# Mutating an antibody Fv against a helix-turn-helix protein

The antibody covered a mostly helical surface, edged by loops, where charged side chains lay among hydrophobic ones. It belonged to a helicase helix-turn-helix domain-containing protein from Arachidicoccus sp. BS20, possibly represented here by a single domain. All structures and binding effects below were computed, and none was measured experimentally.

Target: MRGTVEGHLMEFVPTGEVDISVFVTENELKELEKFMKKKPELSSSQIFSSFNEKYSHTQIIAVRLWLQSRSEEEKIAALE

Starting Fv: VH: QVQLQQSGPDVVRPGVSVKISCKGSGYTILFLYMHWVKQSHAKSLEWIGVINPNSGRTKYNQKFKGKAAITVDKSSSTAYLELARLTSEDSAIYYCASFNFDFEMDYWGQGTSVTVSS VL: DIVLTQSPATLSVTPGDSVSLSCRASQTVSKYLHWYQQKSHESPRLLIKYATALLSGIPSRFSGSGSGTDFTLSINSVETEDFGMYFCQQTLSSVYTFGAGTKLELK

Backbone model:
Amino acid sequence: MRGTVEGHLMEFVPTGEVDISVFVTENELKELEKFMKKKPELSSSQIFSSFNEKYSHTQIIAVRLWLQSRSEEEKIAALE
Amino acid sequence: QVQLQQSGPDVVRPGVSVKISCKGSGYTILFLYMHWVKQSHAKSLEWIGVINPNSGRTKYNQKFKGKAAITVDKSSSTAYLELARLTSEDSAIYYCASFNFDFEMDYWGQGTSVTVSS
Amino acid sequence: DIVLTQSPATLSVTPGDSVSLSCRASQTVSKYLHWYQQKSHESPRLLIKYATALLSGIPSRFSGSGSGTDFTLSINSVETEDFGMYFCQQTLSSVYTFGAGTKLELK
Repeated sequence: MRGTVEGHLMEFVPTGEVDISVFVTENELKELEKFMKKKPELSSSQIFSSFNEKYSHTQIIAVRLWLQSRSEEEKIAALE
Repeated sequence: QVQLQQSGPDVVRPGVSVKISCKGSGYTILFLYMHWVKQSHAKSLEWIGVINPNSGRTKYNQKFKGKAAITVDKSSSTAYLELARLTSEDSAIYYCASFNFDFEMDYWGQGTSVTVSS
Repeated sequence: DIVLTQSPATLSVTPGDSVSLSCRASQTVSKYLHWYQQKSHESPRLLIKYATALLSGIPSRFSGSGSGTDFTLSINSVETEDFGMYFCQQTLSSVYTFGAGTKLELK
């Protein structure tokens, strides 16, 4: 049951306890990140369809969690 | 499911400090960046700041530097907002909140009323 | 800080009316604009994220539009349960900001 195990692991992606490389390669991550930053309003199902099902829902959700955590950390580090 | 439970209302004298708690259910609070928001009598919402619950790193709205201190106790899954040297302008409802929209999570605590009266 | 200006301050309507609430940002926030509803004595509730994406469980009479600086929340055929405050929020910058709100009230 790959989806069930990956589902539990996804909750730890924002903490850094599970590395994003469990779900995607570096090149896959770059592609998904670029697309998600451009279209943050899209649902996981819409992203799934947009890539012609190239990426699983699990991969898409994991990258969204990772991206949001990085974005929050970058905002904390920013000087204003 | 994540639920955010805040401490009860406070009525305090000017010049005193108050510490508001926000307890999250389970260990899931450990991956939520916890934000604090002030809602004044005029119903306006002001962002106070945020804490990374794992590192303890914080960022504050400049307006609240020196007034507000955000901390977390990981062992109790509880975030805190401390407000120093209270004046009547600090009388408001204070919320803890998560803004992790990609989790389909929009969690707000129920709010803690702080009333500063002489 | 990015200032969000909501207009009008108050909308007085009868059930069945359709309304539009405006939120204008002092500089671009891209699509990082979110809409909240707050009923009396309650915490804010997220309605729309990223300008246009309606949250699960929110009635389809709510919709959002815009990108950049000009954003609109629309309610098609207001119901009595919709009365309350509506706030916009931006999360593009490192300092999050809210609009002052629009009060939707019974005429």

HC and LC mark the antibody's heavy and light chains, each numbered sequentially. Every step modified the current lead, initially the starting Fv.

## Step 1: HC p.Phe99Pro and p.Phe101Asn

With HC p.Phe99Pro and p.Phe101Asn, predicted binding was far looser than the current lead's. Both CDR-H3 phenylalanines had only grazed target Gln68, yet the variant yielded no reliable complex. The rings may have supported the loop's shape, which proline could also have distorted.

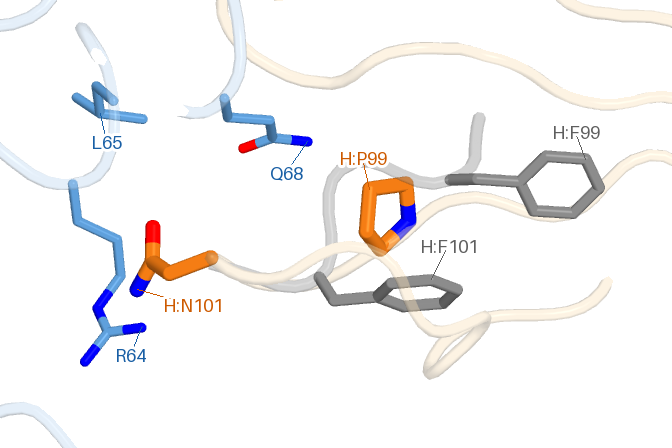
HC p.Phe99Pro and p.Phe101Asn near target Arg64, Leu65 and Gln68, with old side chains gray, new ones orange and target residues blue. The close-ups each come from a single predicted structure, whose polar contacts are dashed; a bond that most other predictions lack is treated as absent in the text.

## Step 2: HC p.Phe101Gln, LC p.Tyr32Lys and p.Ser93Leu

Together, HC p.Phe101Gln, LC p.Tyr32Lys and LC p.Ser93Leu were a large predicted loss, with no dependable binding mode. LC Tyr32 in CDR-L1 had rested against target Pro40, while HC Phe101 and LC Ser93 had merely brushed target Gln68 and Lys75, respectively. Aromatic rings pack well on proline, so lysine was plausibly a poor substitute, though it was not tested alone.

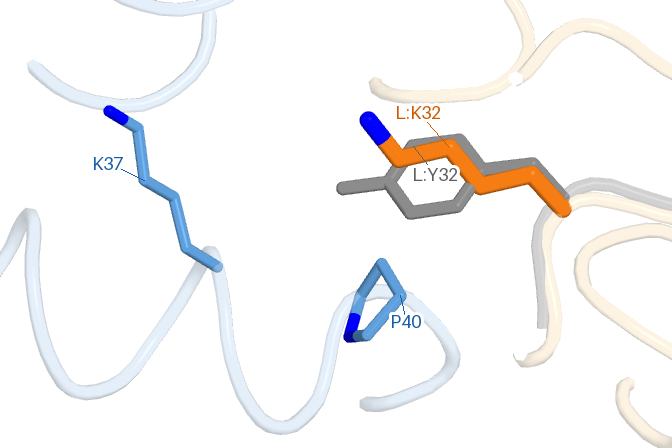
LC p.Tyr32Lys, overlaid on the earlier pose, with target Lys37 and Pro40.

## Step 3: HC p.Phe31Ala

The binder bearing HC p.Phe31Ala was predicted to perform like the current lead, which was retained. This CDR-H1 ring had lain against target Pro14, whereas alanine made no lasting contact. That packing apparently contributed little.

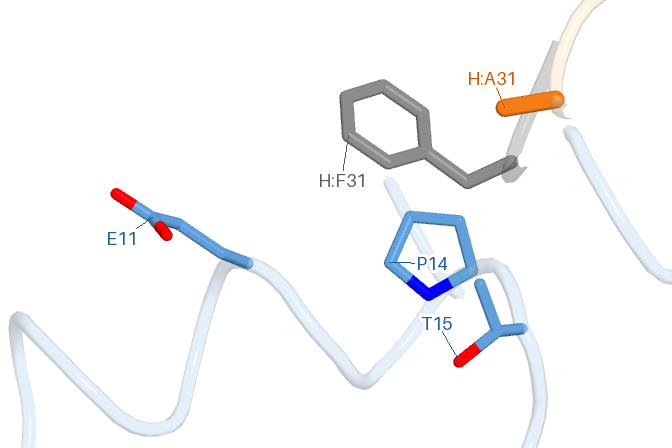
HC p.Phe31Ala with target Glu11, Pro14 and Thr15.

## Step 4: HC p.Arg57Tyr and LC p.Tyr96Phe

HC p.Arg57Tyr with LC p.Tyr96Phe left modelled binding far weaker, and the complex uncertain. HC Arg57 in CDR-H2 had formed a salt bridge with target Glu73 and packed on Ile76. LC Tyr96 in CDR-L3 had hydrogen-bonded to target Glu72 and Lys75. The mutations removed a positive charge and a hydroxyl from this polar patch, and either could have mattered.

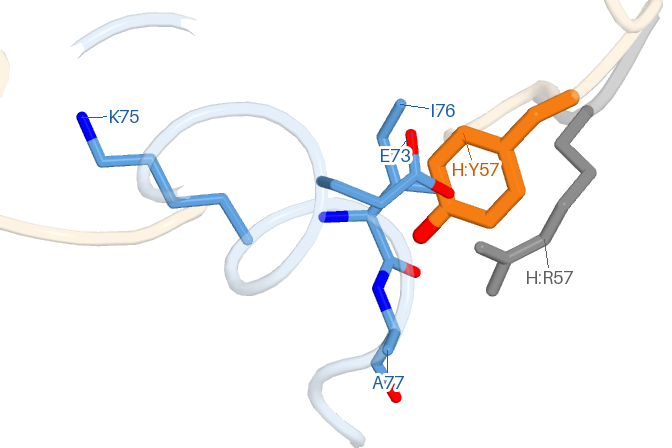
HC p.Arg57Tyr, overlaid on the earlier pose, with target Glu73, Lys75, Ile76 and Ala77.

## Step 5: LC p.Lys31Arg

LC p.Lys31Arg was a predicted loss for binding. Arginine kept this CDR-L1 position's salt bridge to target Glu41 and avoided a close approach to the like-charged target Lys39, but stopped packing on Pro40. HC Asp102 also traded packing on target Arg64 for a backbone hydrogen bond. Side-chain shape therefore seemed to matter alongside charge.

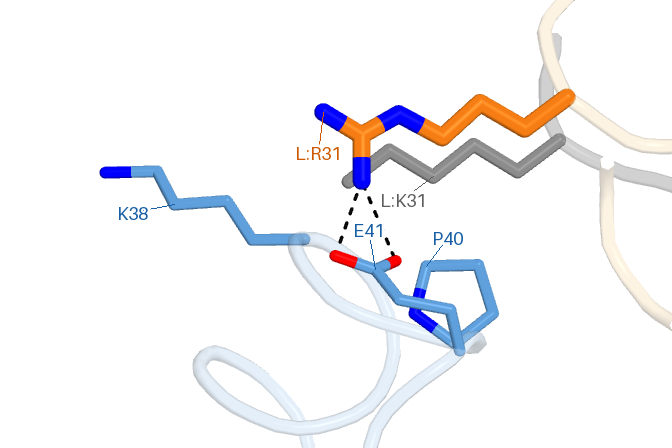
LC p.Lys31Arg with target Lys38, Pro40 and Glu41.

## Step 6: LC p.Ser94His

The binder bearing LC p.Ser94His matched the current lead in predicted binding and did not replace it. Histidine preserved this CDR-L3 position's packing on target Lys75 and also reached Ala78, without evident benefit.

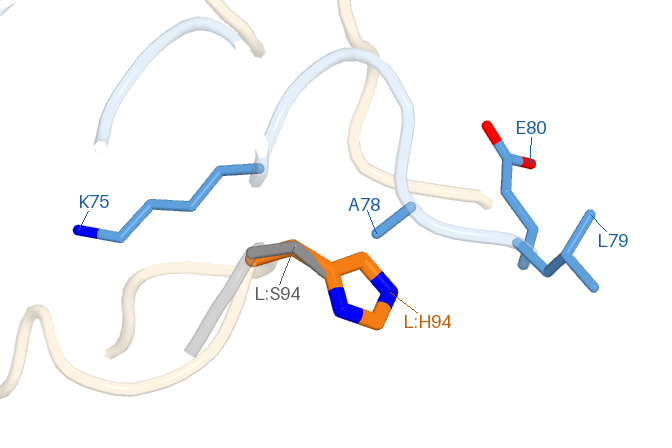
LC p.Ser94His with target Lys75, Ala78, Leu79 and Glu80.

## Step 7: HC p.Asn100Gly and p.Asp102Asn, LC p.Lys31Gln

With HC p.Asn100Gly, HC p.Asp102Asn and LC p.Lys31Gln, the binder was expected to be far looser, and no trustworthy pose emerged. Glycine removed the side chain that had touched target Gln68. The amides neutralized the partners of target Arg64 and Glu41, respectively. The individual costs could not be separated.

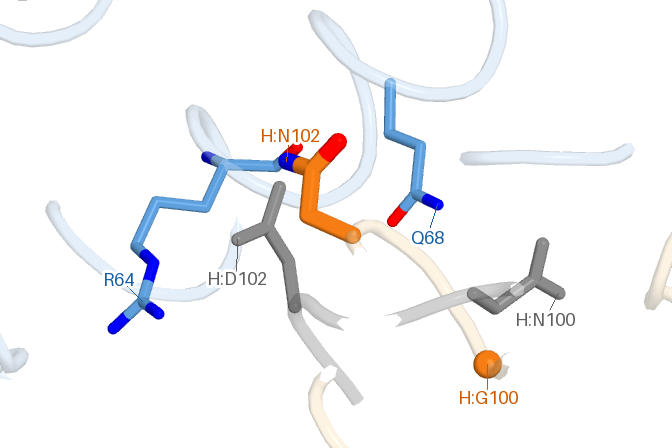
HC p.Asn100Gly and p.Asp102Asn, overlaid on the earlier pose, with target Arg64 and Gln68.

## Step 8: HC p.Asp102Leu

HC p.Asp102Leu was a predicted gain for binding and became the current lead. This CDR-H3 position gave up its salt bridge to target Arg64, but leucine packed against both Arg64 and Gln68. HC Tyr33 also gained a hydrogen bond to target Ser69. Arginine and glutamine have nonpolar stems, and covering these probably paid better than pairing charges, which requires shedding bound water.

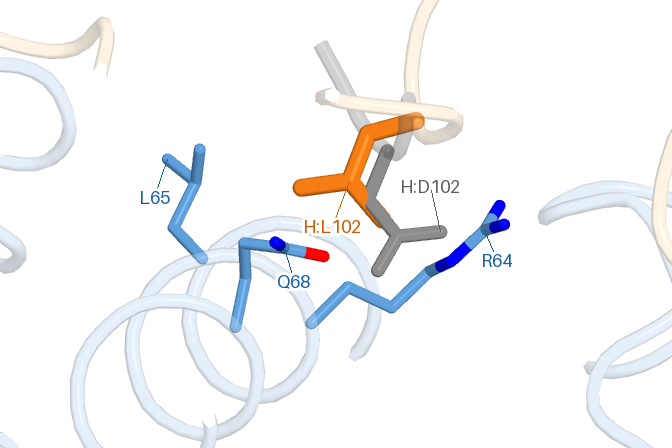
HC p.Asp102Leu with target Arg64, Leu65 and Gln68.

## Step 9: HC p.Lys59Ile and LC p.Tyr50Phe

The binder bearing HC p.Lys59Ile and LC p.Tyr50Phe badly underperformed the current lead in predicted binding. In CDR-H2, isoleucine still touched target Ile76 and added Leu79, but lost lysine's hydrogen bond to the Ala78 backbone. LC Phe50 packed on target Pro40 and Glu41 as tyrosine had.

HC Val50 lost contact with target Ile76, and LC Tyr96 lost its bond to Lys75. New contacts, including a salt bridge from HC Arg57 to target Glu80, apparently did not compensate.

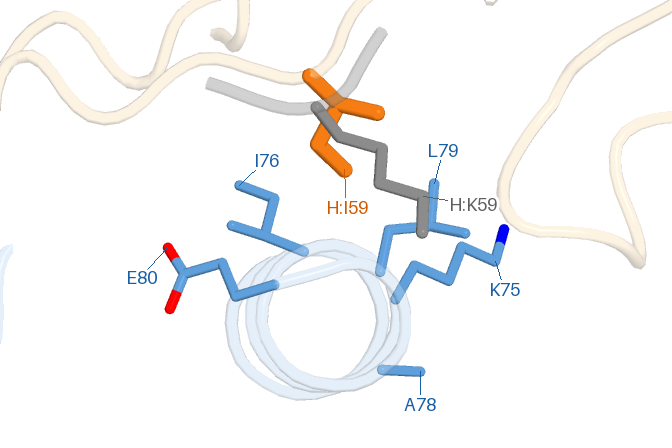
HC p.Lys59Ile with target Lys75, Ile76, Ala78, Leu79 and Glu80.

## Step 10: LC p.Thr91Ser

LC p.Thr91Ser made the binder looser than the current lead in the model. The backbone hydrogen bond from this CDR-L3 position to target Lys75 survived, but the bond from LC Tyr96 to that lysine disappeared. Threonine's methyl group may have helped hold this arrangement.

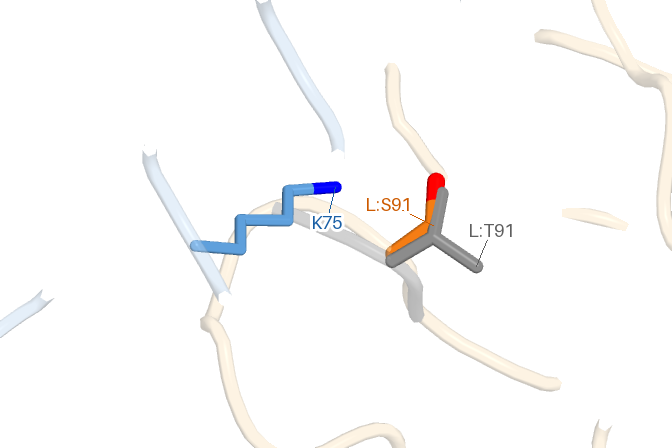
LC p.Thr91Ser with target Lys75.

## Step 11: HC p.Tyr27His, p.Tyr33Ala and p.Arg57Val

HC p.Tyr27His, p.Tyr33Ala and p.Arg57Val amounted to a large predicted loss. HC Tyr33 in CDR-H1 had hydrogen-bonded to target Ser69 and Glu73 and packed on Glu72 and Ile76, whereas alanine scarcely reached Glu72. HC Val57 still touched target Ile76 but could not form the Glu73 salt bridge, and LC Tyr96 lost its bond to target Lys75. HC position 27 made no steady contact either way, so the stripped Glu73 patch was the likelier cause.

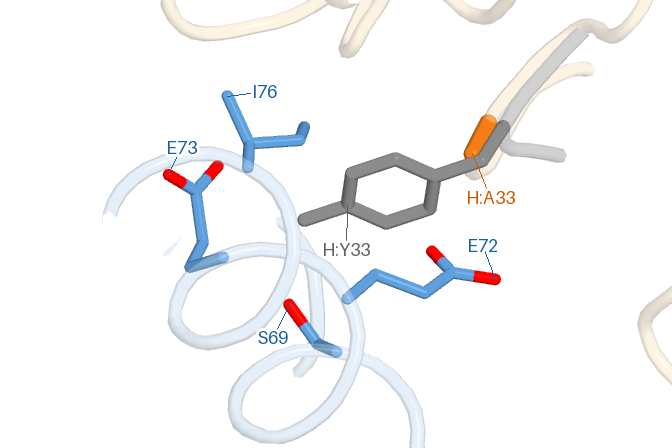
HC p.Tyr33Ala with target Ser69, Glu72, Glu73 and Ile76.

## Step 12: HC p.Tyr33Arg and p.Asn52Tyr

The binder bearing HC p.Tyr33Arg and p.Asn52Tyr was predicted to fall far short of the current lead and had no credible pose. Both original residues had hydrogen-bonded to target Glu73. Arginine offered a complementary charge but perhaps could not replace the ring's packing, while tyrosine may have crowded the CDR-H2 site.

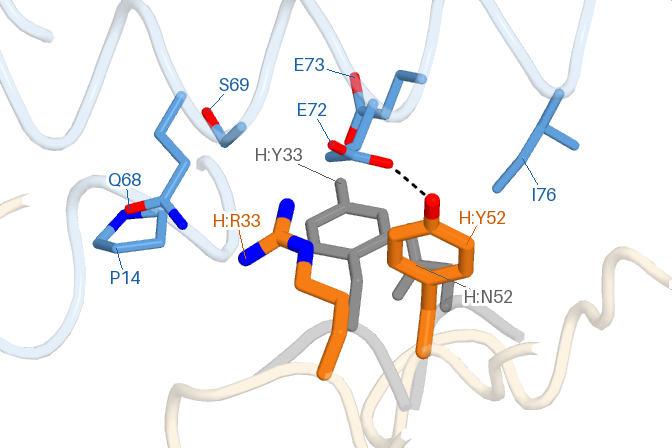
HC p.Tyr33Arg and p.Asn52Tyr with target Pro14, Gln68, Ser69, Glu72, Glu73 and Ile76.

## Step 13: HC p.Asn100Leu and LC p.Leu55Ile

With HC p.Asn100Leu and LC p.Leu55Ile, predicted binding was tighter, and this variant became the current lead. HC Asn100 had by then only skimmed target Gln68, whereas leucine packed against it. LC position 55 had no steady target contact before or after, though an indirect contribution remained possible.

Hydrogen bonds appeared from HC His35 to target Glu72 and from the HC Phe99 backbone to Gln68. HC Leu102 shifted its packing from target Arg64 to Leu67. HC Asn54 left target Thr15, and LC Tyr96 lost its bond to Lys75, which was evidently dispensable here.

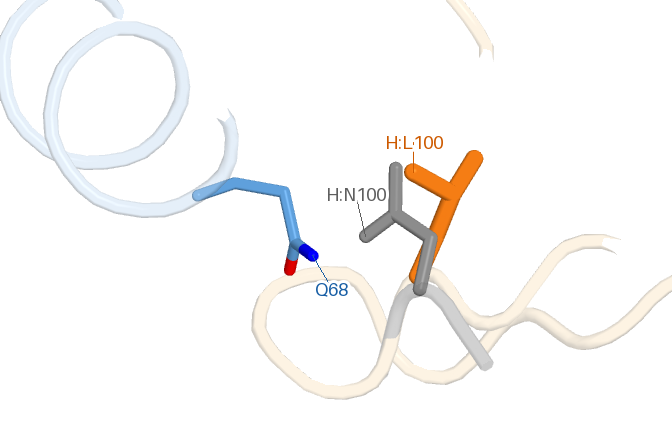
HC p.Asn100Leu with target Gln68.

## Step 14: HC p.Phe103Leu and p.Glu104Gly, LC p.Thr91Ser

HC p.Phe103Leu, HC p.Glu104Gly and LC p.Thr91Ser were jointly a predicted gain and were carried forward. HC Leu103 kept the packing on target Leu65 but released Arg64, and glycine dropped a faint contact with target Ser43. The HC Phe101 backbone gained a hydrogen bond to target Gln68, and HC Leu102 reached Pro40. Smaller side chains may have let CDR-H3 settle closer.

LC Ser91 retained the backbone bond to target Lys75. The LC Tyr96 bond it had cost in step 10 was already gone, perhaps making serine tolerable.

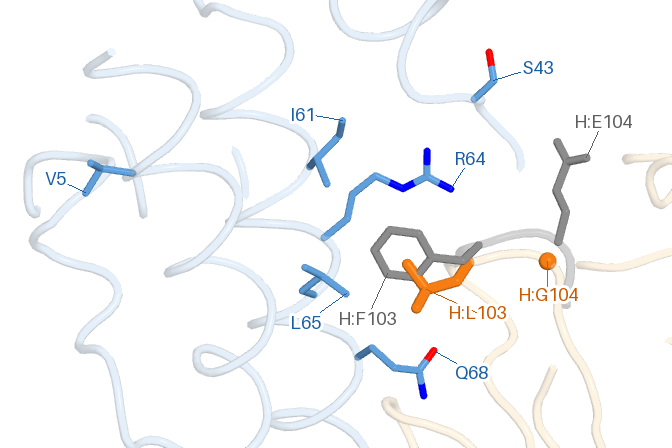
HC p.Phe103Leu and p.Glu104Gly with target Val5, Ser43, Ile61, Arg64, Leu65 and Gln68.

## Step 15: LC p.Ser30Asp

The binder bearing LC p.Ser30Asp performed like the current lead in the predictions and was not adopted. Neither residue at this CDR-L1 position made sustained contact with the target.

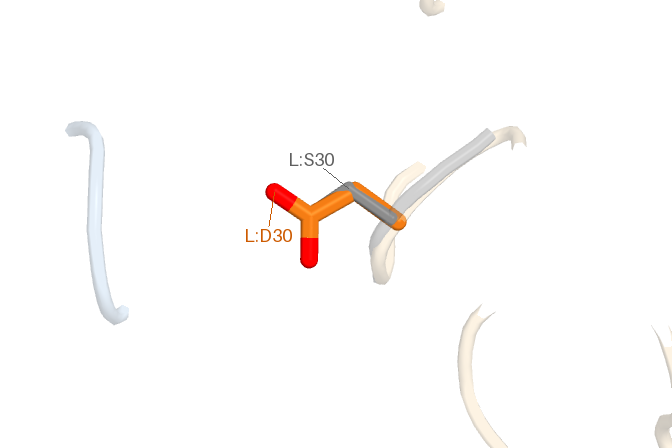
LC p.Ser30Asp, with no target residue near enough to draw.

## The resulting design

The best design came from step 14 and carried HC p.Asn100Leu, p.Asp102Leu, p.Phe103Leu and p.Glu104Gly, plus LC p.Leu55Ile and p.Thr91Ser. Its interface was modelled with confidence, and its predicted binding far exceeded that of the starting Fv.

Resulting Fv: VH: QVQLQQSGPDVVRPGVSVKISCKGSGYTILFLYMHWVKQSHAKSLEWIGVINPNSGRTKYNQKFKGKAAITVDKSSSTAYLELARLTSEDSAIYYCASFLFLLGMDYWGQGTSVTVSS VL: DIVLTQSPATLSVTPGDSVSLSCRASQTVSKYLHWYQQKSHESPRLLIKYATALISGIPSRFSGSGSGTDFTLSINSVETEDFGMYFCQQSLSSVYTFGAGTKLELK

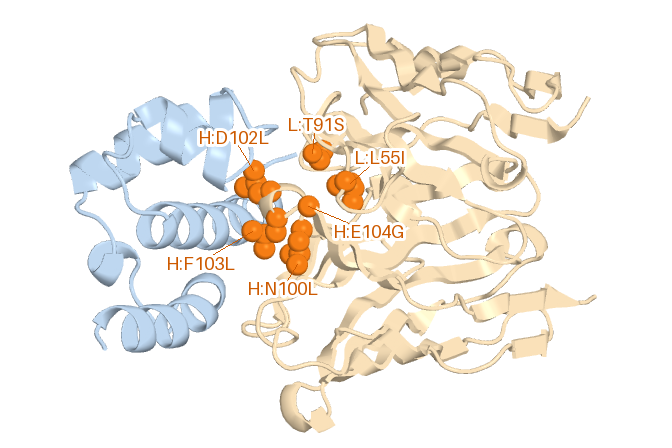
The whole complex, with the target pale blue, the binder pale orange and side chains differing from the start as orange spheres.

## What the target wanted from a binder

The predictions favored a hydrophobic CDR-H3, with leucines at HC positions 100, 102 and 103 against target Pro40, Leu65, Leu67 and Gln68, and backbone hydrogen bonds to Gln68. Only HC Leu102 was tested alone.

Around target Glu72, Glu73 and Ile76, they favored polar groups combined with packing: aromatic HC Tyr33, hydrogen-bonding HC His35 and Asn52, nonpolar HC Val50, and positive HC Arg57 and Lys59. Target Pro40 and Glu41 suited LC Lys31 and the rings of LC Tyr32 and Tyr50, while target Lys75 met the LC position 91 backbone and the LC Tyr96 ring.

The predictions argued against arginine at LC position 31 and against combinations that replaced the partners of target Glu73, made HC Phe101 polar, or changed HC Lys59 and LC Tyr50 together. The substitutions tried at HC position 31 and LC positions 30 and 94 made little predicted difference.